User: The target is an ABM domain-containing protein from Mesorhizobium: MIGVLTFLRSQPDRLAQTIDALQNVIAPSLASPGCLAIQLHADPRDACRLMIYEQWLSKTDFDVNGALPQSQRFWQNRSDYLQEDIDIQFFELVADASREGAADIGPPAGNSQPIPRKQPPGRAEASEL

The starting nanobody, numbered sequentially rather than by an antibody scheme, is: EVQLVESGGGLVQPGGSLRLSCAASGRTTGALIMAWFRQAPGQEREFVAGIDWDGDRTLYADSVRGRFTNSRDNSKNTLYLQMNSLRAEDTAVYYCAADNNPGFALVSQEGQYKYWGQGTLVTVSS

In silico complex, binder last:
Amino acid sequence: MIGVLTFLRSQPDRLAQTIDALQNVIAPSLASPGCLAIQLHADPRDACRLMIYEQWLSKTDFDVNGALPQSQRFWQNRSDYLQEDIDIQFFELVADASREGAADIGPPAGNSQPIPRKQPPGRAEASEL
Amino acid sequence: EVQLVESGGGLVQPGGSLRLSCAASGRTTGALIMAWFRQAPGQEREFVAGIDWDGDRTLYADSVRGRFTNSRDNSKNTLYLQMNSLRAEDTAVYYCAADNNPGFALVSQEGQYKYWGQGTLVTVSS
Repeated sequence: MIGVLTFLRSQPDRLAQTIDALQNVIAPSLASPGCLAIQLHADPRDACRLMIYEQWLSKTDFDVNGALPQSQRFWQNRSDYLQEDIDIQFFELVADASREGAADIGPPAGNSQPIPRKQPPGRAEASEL
Repeated sequence: EVQLVESGGGLVQPGGSLRLSCAASGRTTGALIMAWFRQAPGQEREFVAGIDWDGDRTLYADSVRGRFTNSRDNSKNTLYLQMNSLRAEDTAVYYCAADNNPGFALVSQEGQYKYWGQGTLVTVSS
């Protein structure tokens, strides 16, 4: 099982198009065999700094998806969107504390955890973005 | 930015061997796909061998399959080409190329690669 971090920086005038193009890669990638998660993040201090986190069962599953025409359309043309080249980093899973899906936790409202928690008010301030 | 520096070229007799090295430096990316290309005088640059980011898969041009071995040492960010049973037609400038594209299937395509070395000359002659 591998984790993949991809760092990108969109051209200032192309942020919306970059996010749209990435979503067109991400959506079919989530449906690909061996994909467990894909998340697109932006730096809160500079929205043009983007990060993609991906989790895959195997390197082969990641490589097969990367070779698909819809993936290569973005990657081969990425300089049309980005002001600098991407930085991809690979990680192996050491420990997993992620939540499993819970059928009865109700609709997610930015938090899809399975249990109510007796927590310090959990980082509630983090949720007011 | 990735910088690539080839070494190990030289003069060798037919049937001989050489080992080329390509040291990658600069901004670290754990995911470079890498390849060797070569260009003989008056010819277009052609694919020789490619390797994925962890060295698990390789691809060879038919003209070198069974004679050349592509490998990498990620702890040193170095790509190698072991060339055995060299022939006169292997005479060329050999270039190292790299890119951050996550797909291995396109590794033989010259236009795929963003980063290129300056080349190292291999001459196979009696």

Reply: All structures and binding outcomes here are computed predictions, not measurements.

User: What does replacing the binder's Trp53 with Phe do to the interaction?

Reply: Nothing notable; the predicted interaction holds. This CDR2 residue lies against target Lys59 and Phe90, and the smaller ring keeps only Phe90, which may be the contact that matters more. The starting design stays.

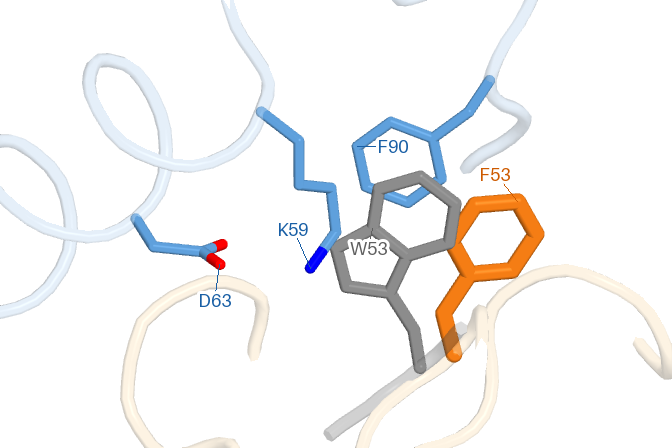
Trp53 to Phe near target Lys59, Asp63 and Phe90, with the old side chain gray, the new one orange and target residues blue. Here and below, any dashes link polar atoms that lie close in one sampled model; the discussion ignores those that don't recur across predictions.

User: Would Pro102 to Ala with Gly111 to Gln bind less well?

Reply: No, it is predicted to bind better, and both CDR3 replacements carry forward. Pro102 rests against target Phe62, Trp75 and Ile88, whereas Ala102 meets Phe90. Gln111 only grazes target Gln76. The binder also gains a hydrogen bond from its Phe104 backbone to target Asp63 and a salt bridge from Asp56 to target Lys59. Removing the rigid proline may let the loop settle differently.

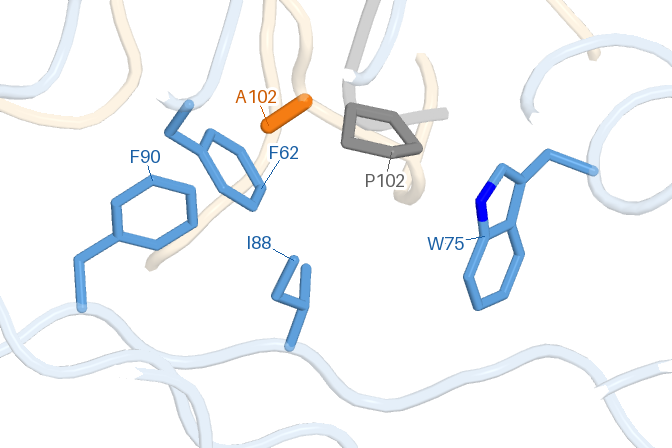
Pro102 to Ala among target Phe62, Trp75, Ile88 and Phe90.

User: Following Thr29 to Ala, how does the binder compare with the best design so far?

Reply: Predicted binding is far worse. Thr29 in CDR1 only brushes target Asp87 and Gln89, yet the variant has no reliable placement on the target. Such light contacts don't explain the loss.

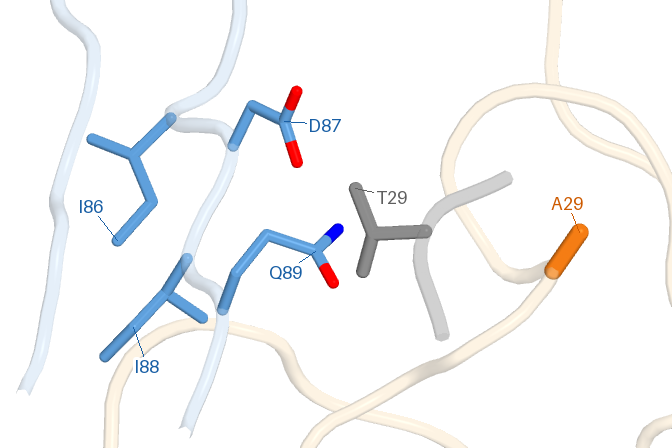
Thr29 to Ala, overlaid on the earlier pose, beside target Ile86, Asp87, Ile88 and Gln89.

User: I only have budget for improvements. Does Gly30 to Met with Asn100 to Asp and Tyr115 to Leu qualify?

Reply: It doesn't; predicted binding falls sharply, leaving no dependable structure. Gly30 has no lasting contact, but Asn100 and Tyr115 in CDR3 both hydrogen-bond to target Asp85. Leucine's side chain cannot do that, and Asp100 would bring like charges together, so either could contribute.

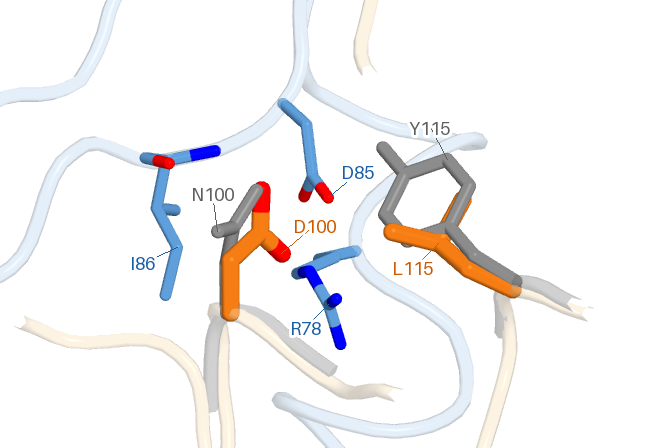
Asn100 to Asp and Tyr115 to Leu, overlaid on the earlier pose, near target Arg78, Asp85 and Ile86.

User: What does Asn100 to Arg do to the interaction?

Reply: It tightens the modelled interaction and is kept. Arginine gives up asparagine's hydrogen bonds to target Asp85 and the Ile86 backbone, and lies along both residues. Binder Arg27 loses its salt bridge to target Glu84. Positive charge probably suits this acidic stretch, although Arg100 forms no salt bridge here.

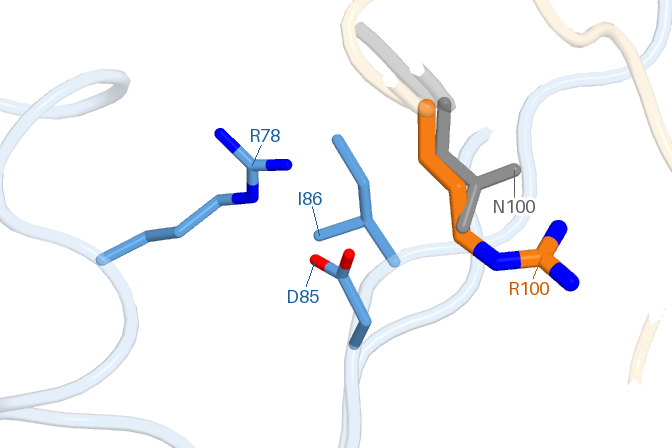
Asn100 to Arg beside target Arg78, Asp85 and Ile86.

User: Would combining Arg57 to Asn, Gln111 to Thr and Tyr115 to Asn weaken binding?

Reply: Yes, greatly, in the prediction. Arg57 in CDR2 loses its salt bridge to target Asp63, and Tyr115 its hydrogen bond to target Asp85. None of the new residues holds a contact, perhaps because they are too short, and the binder shifts.

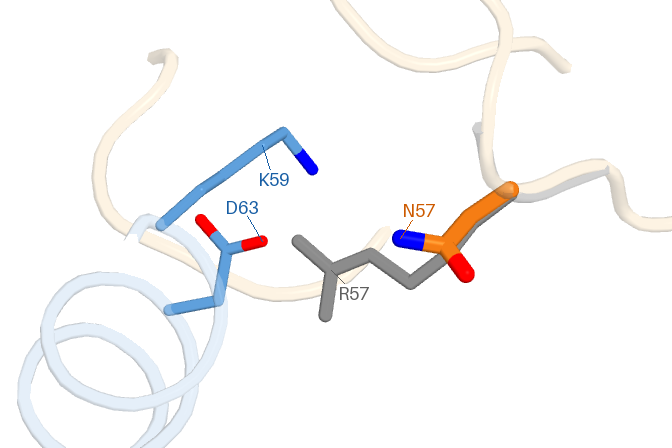
Arg57 to Asn near target Lys59 and Asp63, with the old binder overlaid on the new pose.

User: Following Gly103 to Trp and Ala105 to Thr, how does binding compare?

Reply: It is predicted to be comparable, so neither is kept. Gly103 in CDR3 hardly reaches target Asp63, while tryptophan spreads across target Phe62, Asp63, Gly66, Gln72 and Trp75. Thr105 adds target Ala67, but binder Asn101 loses target Trp75. More contact need not mean a better design.

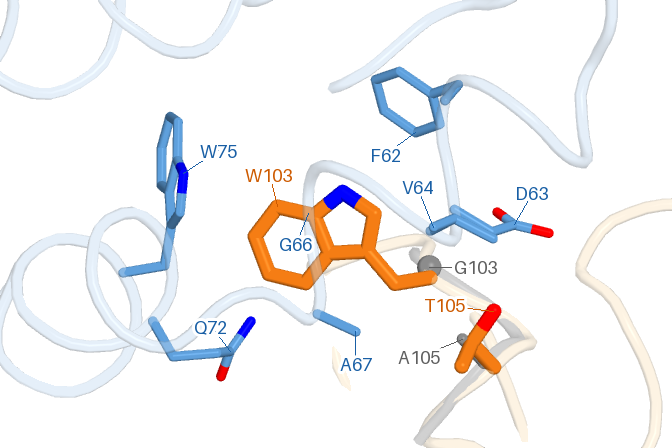
Gly103 to Trp and Ala105 to Thr near target Phe62, Asp63, Ala67, Gln72 and Trp75.

User: Does Asn101 to Gly with Gly103 to Trp qualify for my budget?

Reply: It qualifies; predicted binding rises, making this the best design so far. Asn101 leans on target Trp75, whereas Gly101 only skims the target, and Trp103 now covers target Phe62, Gly66 and Trp75. Glycine may give the large ring room to settle on this aromatic patch, though neither replacement is tested alone.

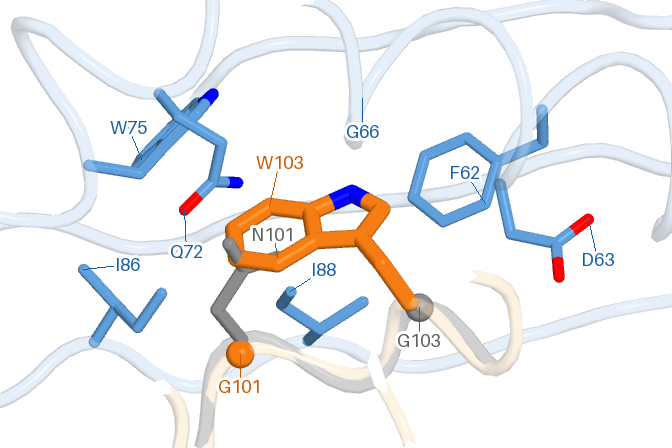
Gly103 to Trp and Asn101 to Gly near target Phe62, Gly66, Trp75, Ile86 and Ile88.

User: What do Ala31 to Arg and Asp56 to Glu do to the interaction?

Reply: They loosen the predicted interaction greatly. Arg31 in CDR1 keeps the backbone hydrogen bond to target Ile88 but loses alanine's snug fit against it, while gaining a bond to the target's Phe90 backbone. Glu56 preserves the salt bridge to target Lys59. These modest changes don't account for the drop.

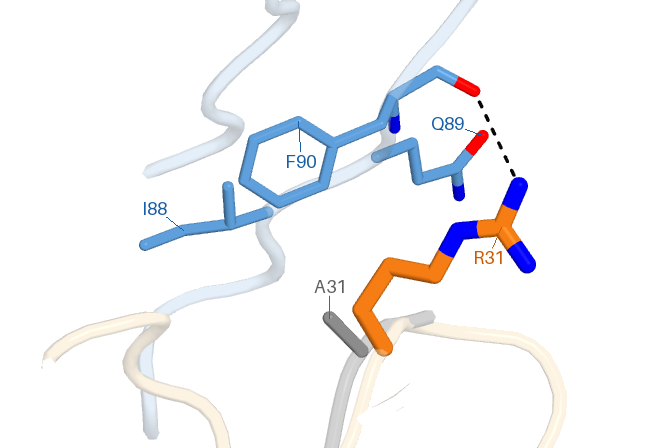
Ala31 to Arg beside target Ile88, Gln89 and Phe90.

User: Would a variant with Asp56 to Tyr, Leu106 to Phe and Tyr115 to Trp bind less well?

Reply: Yes, it is expected to bind far less well, and its position is uncertain. It removes the charge that pairs with target Lys59, the hydroxyl that bonds to target Asp85, and the leucine resting on target Ala67 and Gln72. Lost polar contacts or added bulk could be responsible.

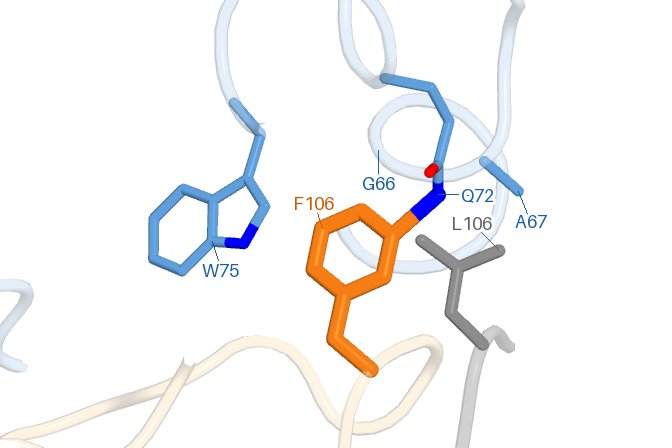
Leu106 to Phe near target Gly66, Ala67, Gln72 and Trp75.

User: After Arg100 to Glu and Tyr115 to Leu, how does the binder compare?

Reply: It binds far worse in the prediction, with no trustworthy placement. Arg100 lies along target Asp85 and Ile86, and Tyr115 bonds to that aspartate. Glutamate there is plausibly repelled, but both acidic replacements at position 100 come with Leu115, so the causes stay entangled.

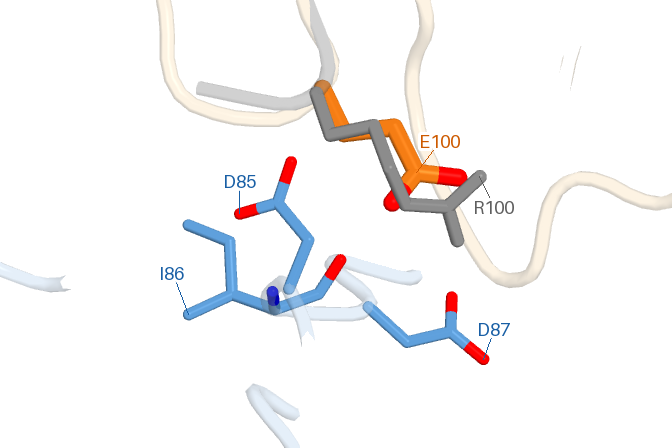
Arg100 to Glu, overlaid on the earlier pose, beside target Asp85, Ile86 and Asp87.

User: Is Arg57 to Gln with Tyr115 to Thr worth my budget?

Reply: No; computed binding drops steeply, and the new contacts cannot be read reliably. Neutral glutamine cannot replace the salt bridge to target Asp63, and threonine probably lacks tyrosine's reach to target Asp85.

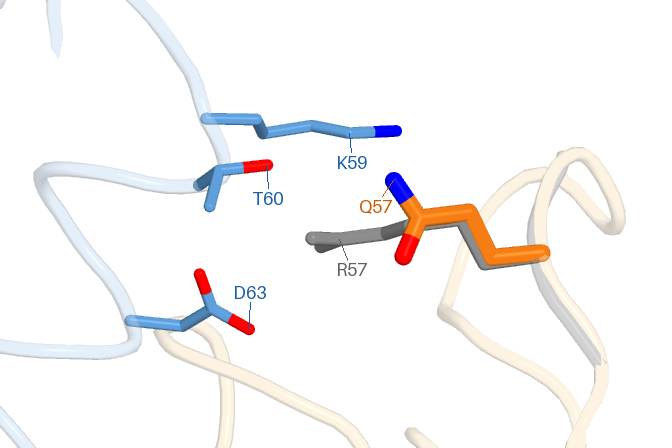
Arg57 to Gln, overlaid on the earlier pose, near target Lys59, Thr60 and Asp63.

User: What is the effect of Asp56 to Asn with Phe104 to Tyr?

Reply: The modelled interaction loosens greatly. Phe104 bonds to target Asp63 through its backbone, whereas Tyr104 rests against target Asp63 and Ala67, and binder Ala105 and Leu106 lose contacts there. Binder positions 56 and 54 both lose their salt bridges to target Lys59. Either crowding or lost charge pairing may be the cause.

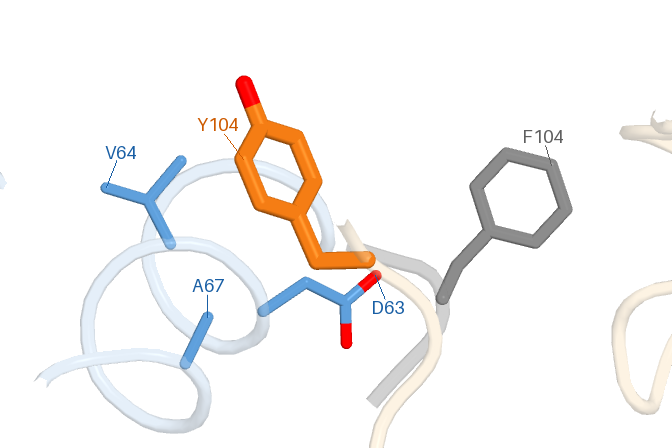
Phe104 to Tyr beside target Asp63, Val64 and Ala67.

User: Would Arg27 to Asp, Arg100 to Ile and Leu106 to Arg together weaken binding?

Reply: Yes, by a large predicted margin. Asp27 loses arginine's hydrogen bond to the target's Asp85 backbone. Ile100 keeps its neighbours but not the bond Arg100 now makes to the target's Ile86 backbone. Arg106 still meets target Ala67 and Gln72, though the binder shifts. Stripping positive charge from beside the acidic loop may contribute.

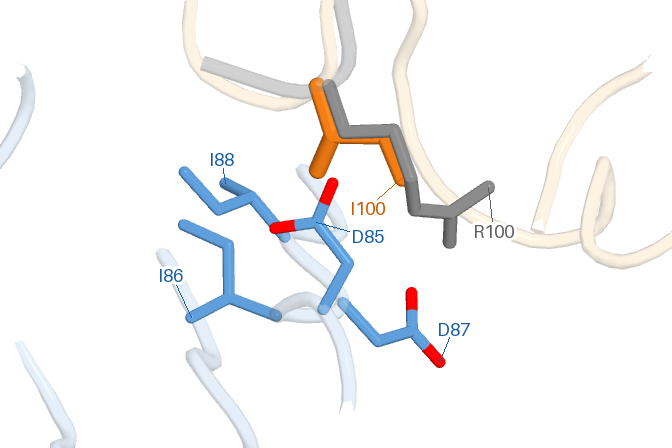
Arg100 to Ile near target Asp85, Ile86, Asp87 and Ile88.

User: Following Thr29 to Arg, Arg57 to Lys and Ala105 to Thr, how does the binder compare with the best design so far?

Reply: It is predicted to bind better, and all three carry forward. Arg29 turns a faint contact with target Asp87 into a salt bridge. Lys57 keeps the bridge to target Asp63, bonds to target Thr60 and no longer sits near the like charge of target Lys59. Thr105 adds hydrogen bonds to the target backbone at Asp63 and Val64. Together these seem to outweigh the lost bridges from binder Asp54 and Asp56 to target Lys59.

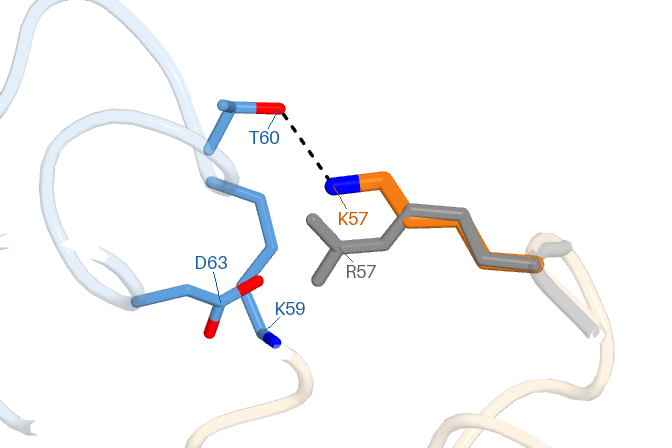
Arg57 to Lys beside target Lys59, Thr60 and Asp63.

User: Does Arg29 to Ser with Gly30 to Arg earn a place in my budget?

Reply: It doesn't; predicted binding collapses, and no convincing arrangement emerges. Serine gives up the salt bridge to target Asp87. Gly30 skirts the target strand from Asp87 to Gln89, where a long side chain may not fit.

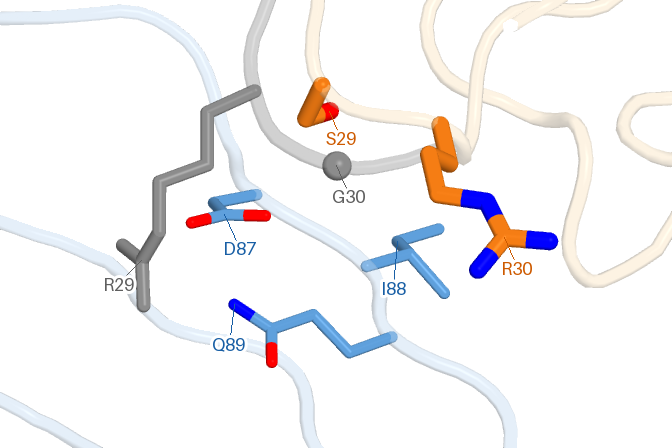
Gly30 to Arg and Arg29 to Ser, overlaid on the earlier pose, near target Asp87, Ile88 and Gln89.

User: What do Ala102 to Gly and Leu106 to Asp do to the interaction?

Reply: They weaken it severely in the prediction. Gly102 keeps its backbone bond to target Lys59 but lacks the methyl group that meets target Phe90. Asp106 trades leucine's packing against target Gln72 for a hydrogen bond, which may be too little return for the lost nonpolar surface.

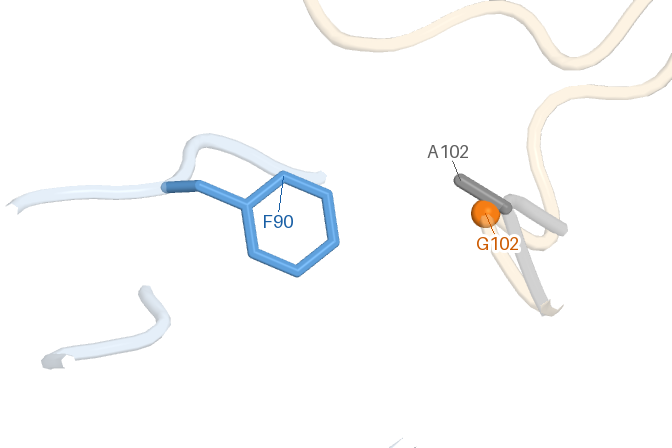
Ala102 to Gly beside target Phe90.

User: Which design is best overall?

Reply: The one carrying Arg29, Lys57, Arg100, Gly101, Ala102, Trp103, Thr105 and Gln111. It has a confidently modelled interface and is predicted to bind far better than the start: EVQLVESGGGLVQPGGSLRLSCAASGRTRGALIMAWFRQAPGQEREFVAGIDWDGDKTLYADSVRGRFTNSRDNSKNTLYLQMNSLRAEDTAVYYCAADRGAWFTLVSQEQQYKYWGQGTLVTVSS

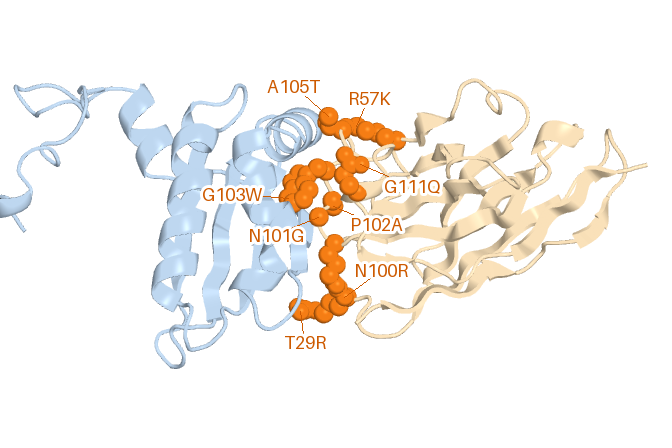
The final complex, with the target pale blue, the binder pale orange and side chains that differ from the start as orange spheres.

User: What does this target want from a binder?

Reply: The predictions favor positive charge and hydrogen-bond donors facing target Asp85 and Asp87, supplied by binder Arg27, Arg29, Arg100 and Tyr115. Every variant replacing Tyr115 fares far worse, though none changes it alone. On the target's helices, they favor binder Lys57 opposite Asp63, Thr105 bonding to the backbone, Leu106 against Ala67 and Gln72, and a large ring at 103, accompanied by Gly101, over Phe62 and Trp75. Small nonpolar side chains at binder positions 31 and 102 suit target Phe90, as does either Trp or Phe at 53.

The predictions argue against alanine at binder position 29, acids facing the target's acidic loop, and neutral residues at 57. Bulk at 30 or 31 and replacements at 56 or 106 also look risky. Most of these preferences are inferred from combined replacements, and Arg100 is the only predicted gain shown on its own.